# Tuning a helical minibinder against a Niallia circulans SF0329 family protein

Target, an SF0329 family protein from Niallia circulans (possibly one domain of it): MYESEERQELVRASEEAEQSLLTANIMDSGYVYQSFLDYCSLSIDHALHSENEFIRAFAMFDRRIGKRRLSNIDRKTLNYPLISKFYQIRCQVEKMAKR

Starting binder: MKEKLKKLLKREKKYQKDVKKFLKNPKVKDKKLRKILPRALDASKSHYKTIKDLYDNSNNEELLKYAVIRLKLLHIGVKQVIKMAEEEVEKAEQ

A model of the two together, with the target as the first chain:
């Protein structure tokens, strides 16, 4: 009948990427679009190192970041599962561009 | 999943046309918005190309699902910039 602290912790740990998207939809699009506006005003270096995970997510697909910088991205930038997945996509796309 | 991604890519391209239109519109006068519009257009083009390249060259369903999520996040941002520009034009036409 009641949820345990342990179960809540497991759900949070295993579903954090999907939960962030649900939270963004529930809280409203305001946080997401404000993050985009902020991203548009930042240098790419500041965007990559932002404490805001959506700004870092936007930066992952920004073509101002070349292959050299992608291979050297700080692990702190990728410490959020959703951003890590976007990084994976970006790296795969960059491999395809060679051909 | 590719059909959904195709529709979203088409929609983002339409948003790019809208942003270009507002860049040329002298009724958009707000200084912050004038700085953001070209950056938003560049971001939209850059992110579109990344996702389009995945769409054209991959059948990895997991990555395609995340590309859909990523494109939806971009839509939210670019739509807001368009809305801000529409409001500027509406004010000027009163």
């Amino acid at each position: 009948m009641y949820e345990s602290e342990e179960r809540q912790e497991l759900v949070r740990a295993s579903e954090e990427a999907e939960q962030s998207l649900l939270t963004a939809n529930i809280m409203d699009s305001g946080y997401v679009y404000q993050s985009f506006l902020d991203y548009c005003s930042l240098s790419i270096d500041h965007a990559l190192h932002s404490e805001n995970e959506f700004i870092r997510a936007f930066a992952m697909f920004d073509r101002r970041i070349g292959k050299r910088r992608l291979s050297n991205i700080d692990r702190k930038t990728l410490n959020y599962p959703l951003i890590s997945k976007f990084y994976q996509i970006r790296c795969q796309v960059e491999k395809m561009a060679k051909r | 999943m590719k059909e959904k991604l195709k529709k979203l890519l088409k929609r983002e391209k339409k948003y790019q046309k809208d942003v270009k239109k507002f860049l040329k519109n002298p009724k958009v006068k707000d200084k912050k918005l004038r700085k953001i519009l070209p950056r938003a257009l560049d971001a939209s083009k850059s992110h579109y190309k990344t996702i389009k390249d995945l769409y054209d060259n991959s059948n990895n369903e997991e990555l395609l699902k995340y590309a859909v999520i990523r494109l939806k996040l971009l839509h939210i941002g670019v739509k807001q910039v368009i809305k801000m520009a529409e409001e500027e034009v509406e004010k000027a036409e009163q």

The binder's second and third helices lay across a mostly helical face of the target. Target aromatics, including Y33, F36, F58, F61 and F86, formed the middle of the site, with the charged D62–R63–R64 loop at one edge and K85 at another. All structures and outcomes here are predictions, with no measured affinities behind them. Each round mutated the parent, meaning the best design so far.

## Round 1: L8A, A67L, R70M

Binder L8 sat away from the interface in helix 1. In helix 3, A67 grazed target I89, while R70 lay against target F58, F61 and F86 and hydrogen-bonded to the backbone of A57 and F58.

Predicted binding was stronger, and this became the parent. M70 kept the aromatic contacts without the hydrogen bonds, L67 reached target F61, and A8 still touched nothing on the target. Nonpolar side chains probably suit this patch better than a partly buried charge, though no mutation was tested alone.

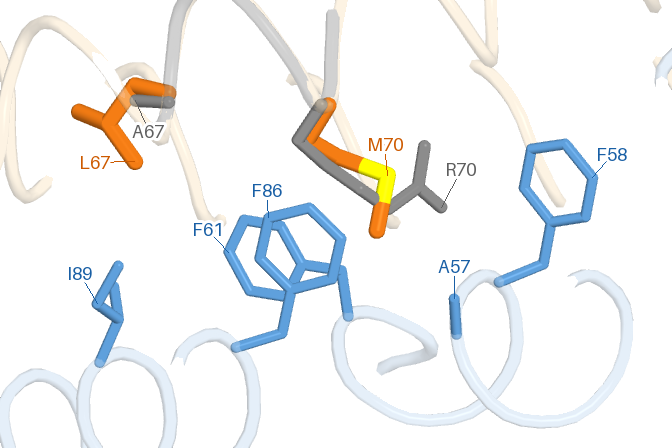
R70M and A67L near target F58, F61 and F86, with the old binder overlaid on the new pose (old side chains gray, new ones orange, target residues blue). Dashes in these pictures mark polar contacts in a single prediction; the description keeps to bonds found in a majority of the models.

## Round 2: K49R, L73M

Binder K49, in helix 2, rested against the similarly charged target R63. L73, in helix 3, contacted target V32, F54, F58 and F86.

The score hardly moved, so the parent stayed. R49 preserved the like-charge pairing, and M73 held the phenylalanines while losing V32. Both swaps largely conserved the chemistry.

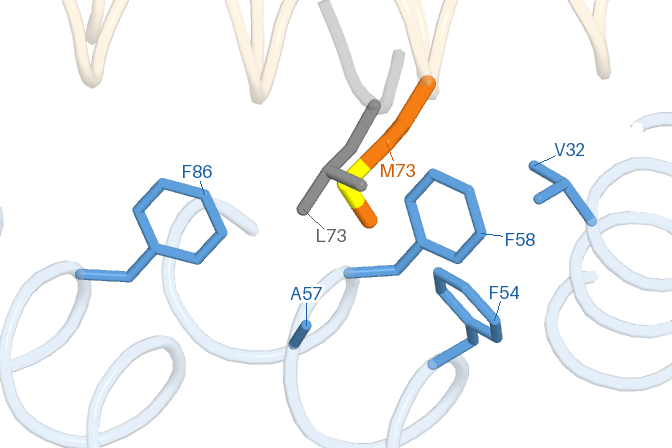
L73M among target V32, F54, F58 and F86.

## Round 3: L67R, I69V

Binder L67 leaned on target F61, and I69 only brushed target F86.

Predicted binding was essentially unchanged. R67 lay against target I89 instead, and V69 met target L21 and F86. This tolerance suggests that leucine at 67 was not essential.

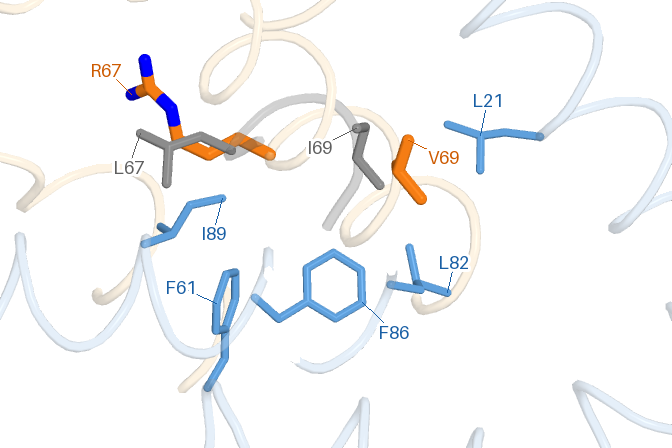
I69V and L67R near target L21, F61, F86 and I89.

## Round 4: R39Q, A43Y, I76L

In helix 2, binder R39 touched target C40 and formed a salt bridge with D62, close to the positive R64. A43 fitted against target F36 and Y39, while I76 in helix 3 covered target S29, V32 and Y33.

The result was a predicted loss. Q39 gave up the salt bridge, and L76 retained only V32. Y43 left target F36 and extended toward the loop, hydrogen-bonding to R64. That bond apparently did not repay the lost pairing and packing.

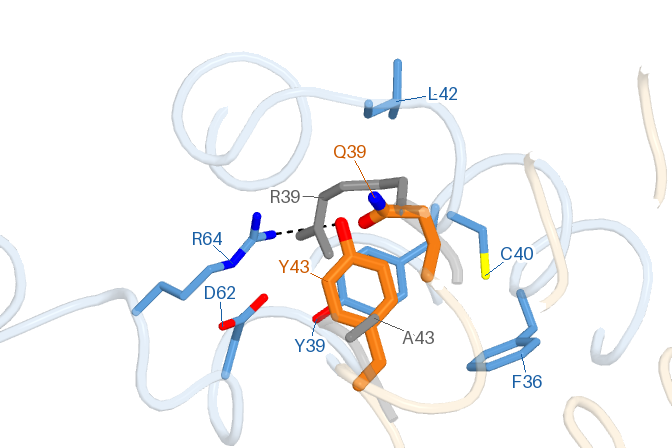
A43Y and R39Q beside target F36, Y39, C40, D62 and R64.

## Round 5: R39I, H47Y, L54F

Binder R39 paired with target D62. Further along helix 2, H47 contacted target F58 and F61 and hydrogen-bonded to the F58 backbone, while L54 touched target V93 and M96.

This variant was expected to be a weaker binder. I39 lost the salt bridge, Y47 reproduced the histidine's contacts, and binder F54 met target I89, Q92 and V93. Binder A43 came away from target F36 and Y39, so the larger rings may have disturbed the seating of helix 2.

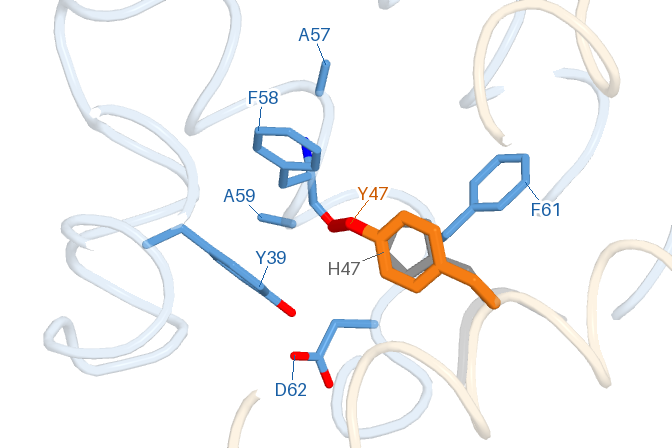
H47Y near target Y39, F58 and F61.

## Round 6: H47F, L73I, I76D

Binder H47 hydrogen-bonded to the target F58 backbone, L73 sat among target V32, F54, F58 and F86, and I76 covered target S29, V32 and Y33.

Predicted binding was much weaker. F47 could not make the hydrogen bond, I73 lost target F86, and D76 scarcely reached target Y33. A carboxylate facing a nonpolar patch is a plausible culprit, but all three could have contributed.

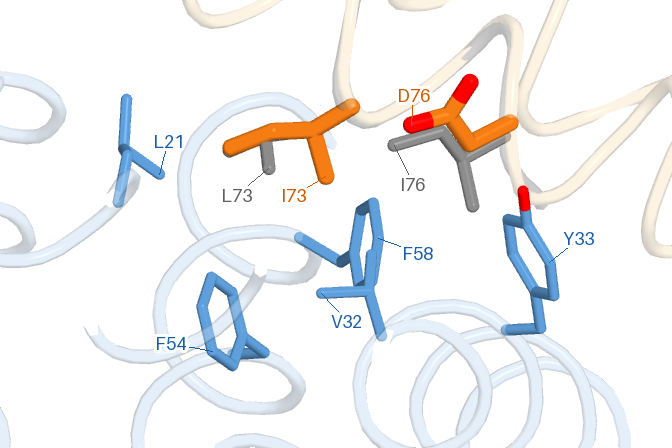
L73I and I76D near target V32, Y33, F54 and F58, with the old binder overlaid on the new pose.

## Round 7: M70I, G77Q

Binder M70 contacted target F58, F61 and F86. G77, two turns along helix 3, made only glancing contact with target Y33 and F36.

A large predicted loss followed. I70 no longer reached F58. Q77 pressed against target V32, Y33, F36 and F58 and hydrogen-bonded to the Y33 backbone, yet binder L73 lost target V32. The glutamine may have wedged into a spot with little room.

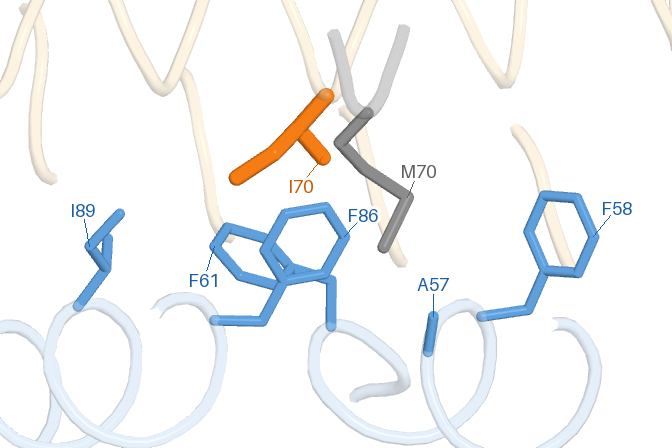
M70I near target F58, F61 and F86.

## Round 8: I36F, G77Q

Binder I36, in helix 2, touched target L37, and G77 again lay just off target Y33 and F36.

This pair was inferior by the score. The binder's new F36 kept the L37 contact. Q77 made its backbone hydrogen bond again, while binder L73 lost target V32 and F54. Two losses sharing G77Q suggest that glycine permits a close approach, and that extra contacts can cost better ones nearby.

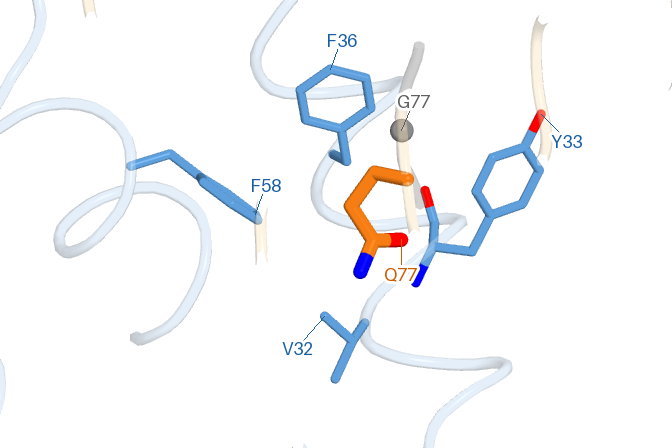
G77Q among target V32, Y33, F36 and F58.

## Round 9: L63N, Y66F

In helix 3, binder L63 skimmed target Q92, and Y66 lay across target L82, K85, F86 and I89.

There was no clear predicted gain or loss. N63 touched target I89 and hydrogen-bonded to Q92. F66 kept all the tyrosine's partners, suggesting that the ring mattered more than its hydroxyl.

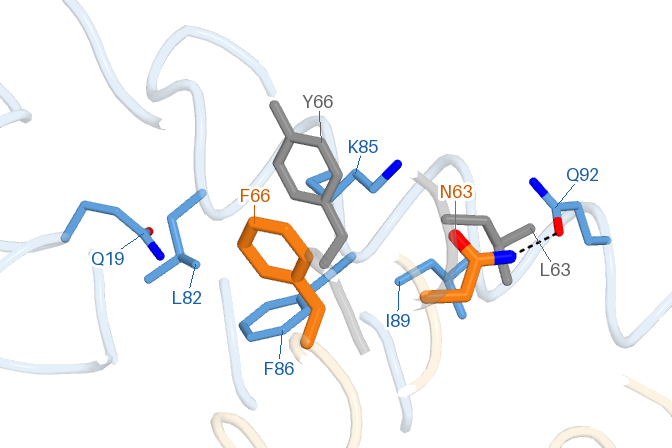
Y66F and L63N near target L82, K85, F86, I89 and Q92.

## Round 10: T50I, Q80K

Binder T50, in helix 2, rested on target F61 and hydrogen-bonded to its backbone and to R63. Q80, in helix 3, lay against target Y33.

The pair gave a predicted gain and was carried forward as the new parent. I50 traded the hydrogen bonds for packing against target F61, R63 and R90, while K80 stayed on Y33. Arginine stems offer nonpolar surface, which may suit isoleucine, although the credit cannot be split between the mutations.

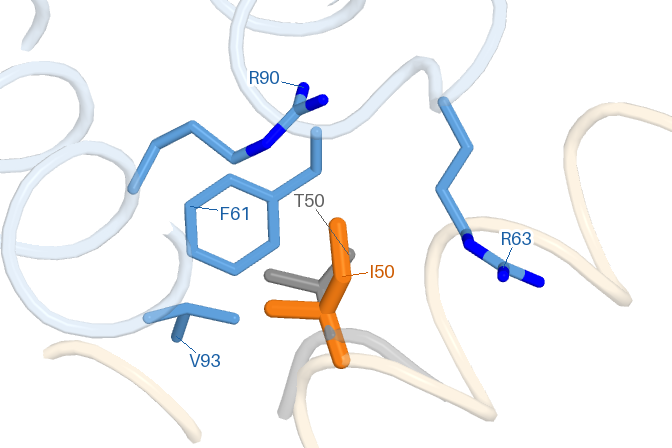
T50I near target F61, R63, R90 and V93.

## Round 11: A43S, L63Y

Binder A43 sat against target F36 and Y39, and L63 now touched target I89.

The variant scored about level with the new parent, which was retained. S43 kept alanine's contacts, probably because it is nearly as small. Y63 added target Q92 without evident benefit.

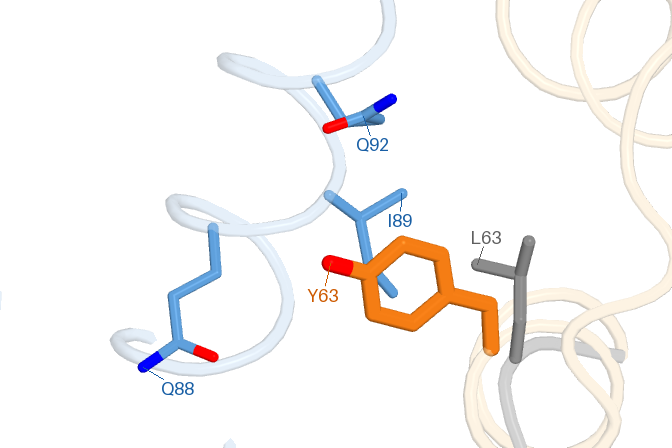
L63Y beside target Q88, I89 and Q92.

## Round 12: R39Y, E62K, V78I

Binder R39 contacted target C40 near R64. In helix 3, E62 formed a salt bridge with target K85, and V78 touched target F36.

This design was expected to be a far weaker binder. Binder Y39 and I78 kept their packing partners, but K62 lost steady contact. The pose shifted, and binder S46 and H47 lost hydrogen bonds to the target backbone. Reversing the charge opposite K85 is a likely contributor.

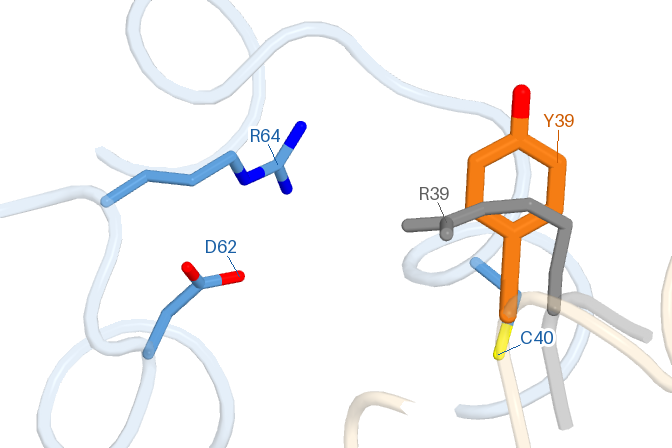
R39Y near target C40, D62 and R64.

## Round 13: I36M, K49Q, L63I

Binder I36 touched target L37 and C40, K49 lay along target R63, and L63 met target I89.

Predicted binding stayed about the same. M36 kept L37 alone, Q49 nearly let go of R63, and I63 held I89. Removing the positive charge beside R63 brought no visible reward, so these edge positions seem permissive.

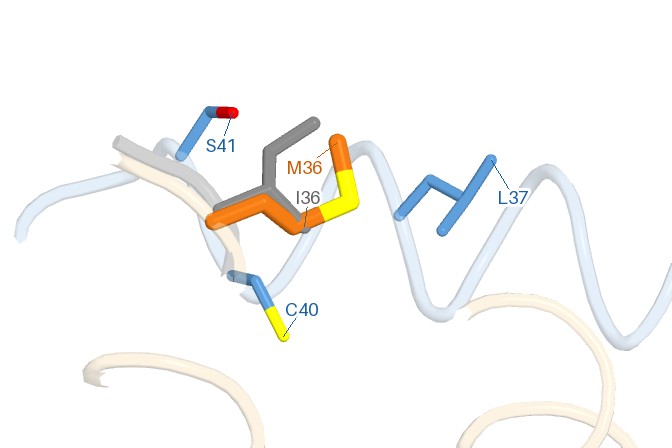
I36M near target L37, C40 and S41.

## Round 14: M1F, L74T

Binder M1, at the N-terminus, had no lasting target contact. L74, in helix 3, rested against target F36.

Predicted binding weakened. F1 remained off the interface, while T74 lost F36 and only grazed target F58. The shorter, more polar threonine probably left this aromatic patch poorly filled.

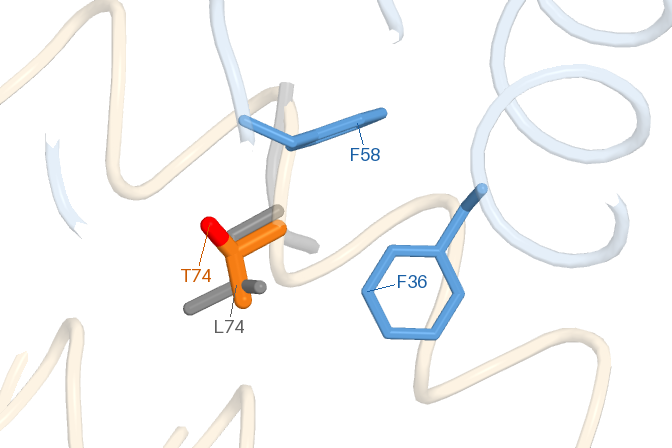
L74T near target F36 and F58.

## Round 15: I36H, H47L

Binder I36 contacted target L37 and C40. H47 lay against target F58 and F61, with its hydrogen bond to the F58 backbone.

The combination was far inferior by the score. H36 added a hydrogen bond to target S41, but L47 kept only F61. Binder A43, K49 and I50 each lost a partner too, hinting at a poorer fit along helix 2.

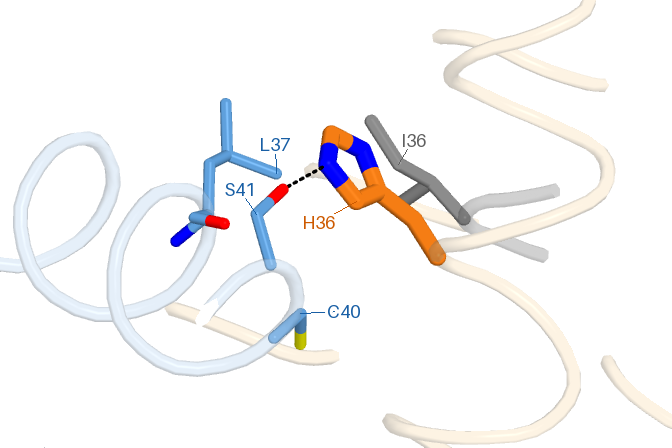
I36H beside target L37, C40 and S41.

## Round 16: R39S, H47M, I69Y

Binder R39 touched target C40, H47 engaged target F58 and F61, and I69 lightly brushed target Q19, L82 and F86.

A predicted loss resulted. S39 and Y69 hydrogen-bonded to the backbone of target C40 and L21, respectively. M47 kept the aromatic packing without the hydrogen bond, and binder A43 again lost target Y39. The contacts do not single out a cause.

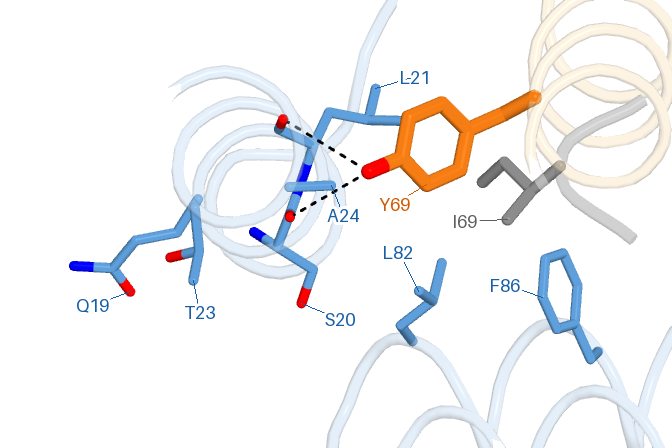
I69Y near target Q19, L21, L82 and F86.

## Round 17: H47A, V78M

Binder H47 was hydrogen-bonded to the target F58 backbone, and V78 contacted target F36.

Predicted binding was comparable to the parent's. A47 touched only target F61, M78 kept F36, and binder M70 and L74 settled against target F58. The histidine's hydrogen bond therefore looked dispensable here. Alanine may let neighbors adjust where larger replacements do not, though those always came with other mutations.

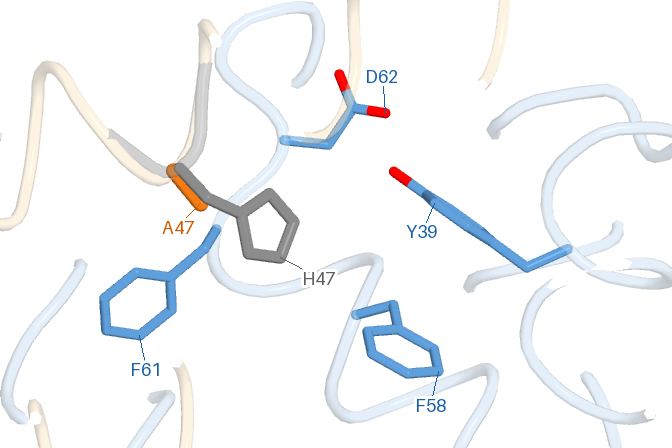
H47A near target Y39, F58, F61 and D62.

## The overall best design

The round 10 design, carrying L8A, T50I, A67L, R70M and Q80K, finished best. Its predicted binding was much stronger than the starting design's, with a confidently modelled interface.

Final sequence: MKEKLKKALKREKKYQKDVKKFLKNPKVKDKKLRKILPRALDASKSHYKIIKDLYDNSNNEELLKYLVIMLKLLHIGVKKVIKMAEEEVEKAEQ

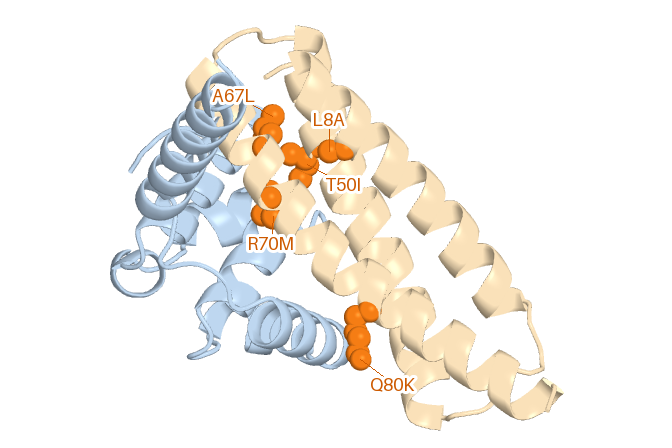
The final complex, with the target pale blue, the binder pale orange and side chains that differ from the start as orange spheres.

## What this target wants from a binder

The predictions favor nonpolar packing over the target's aromatic center. On the binder, that means isoleucine at 50 and methionine at 70 around target F61, leucine or methionine at 73, leucine at 74, and isoleucine at 76 against target V32 and Y33. Position 66 suits an aromatic ring, and glutamate at 62 complements target K85.

They also favor staying small in tight places: alanine or serine at binder 43, glycine at 77, and histidine or alanine at 47. Every variant that replaced binder R39 scored worse, though always alongside other mutations. Binder positions 49, 63 and 67 appeared more forgiving.

The changes to avoid, judging from these mostly combined mutations, are polar or charged replacements at binder 74 and 76, a positive charge facing target K85, and bulk at binder 43 or 77. New hydrogen bonds often accompanied predicted losses, so they were a poor guide when the surrounding packing suffered.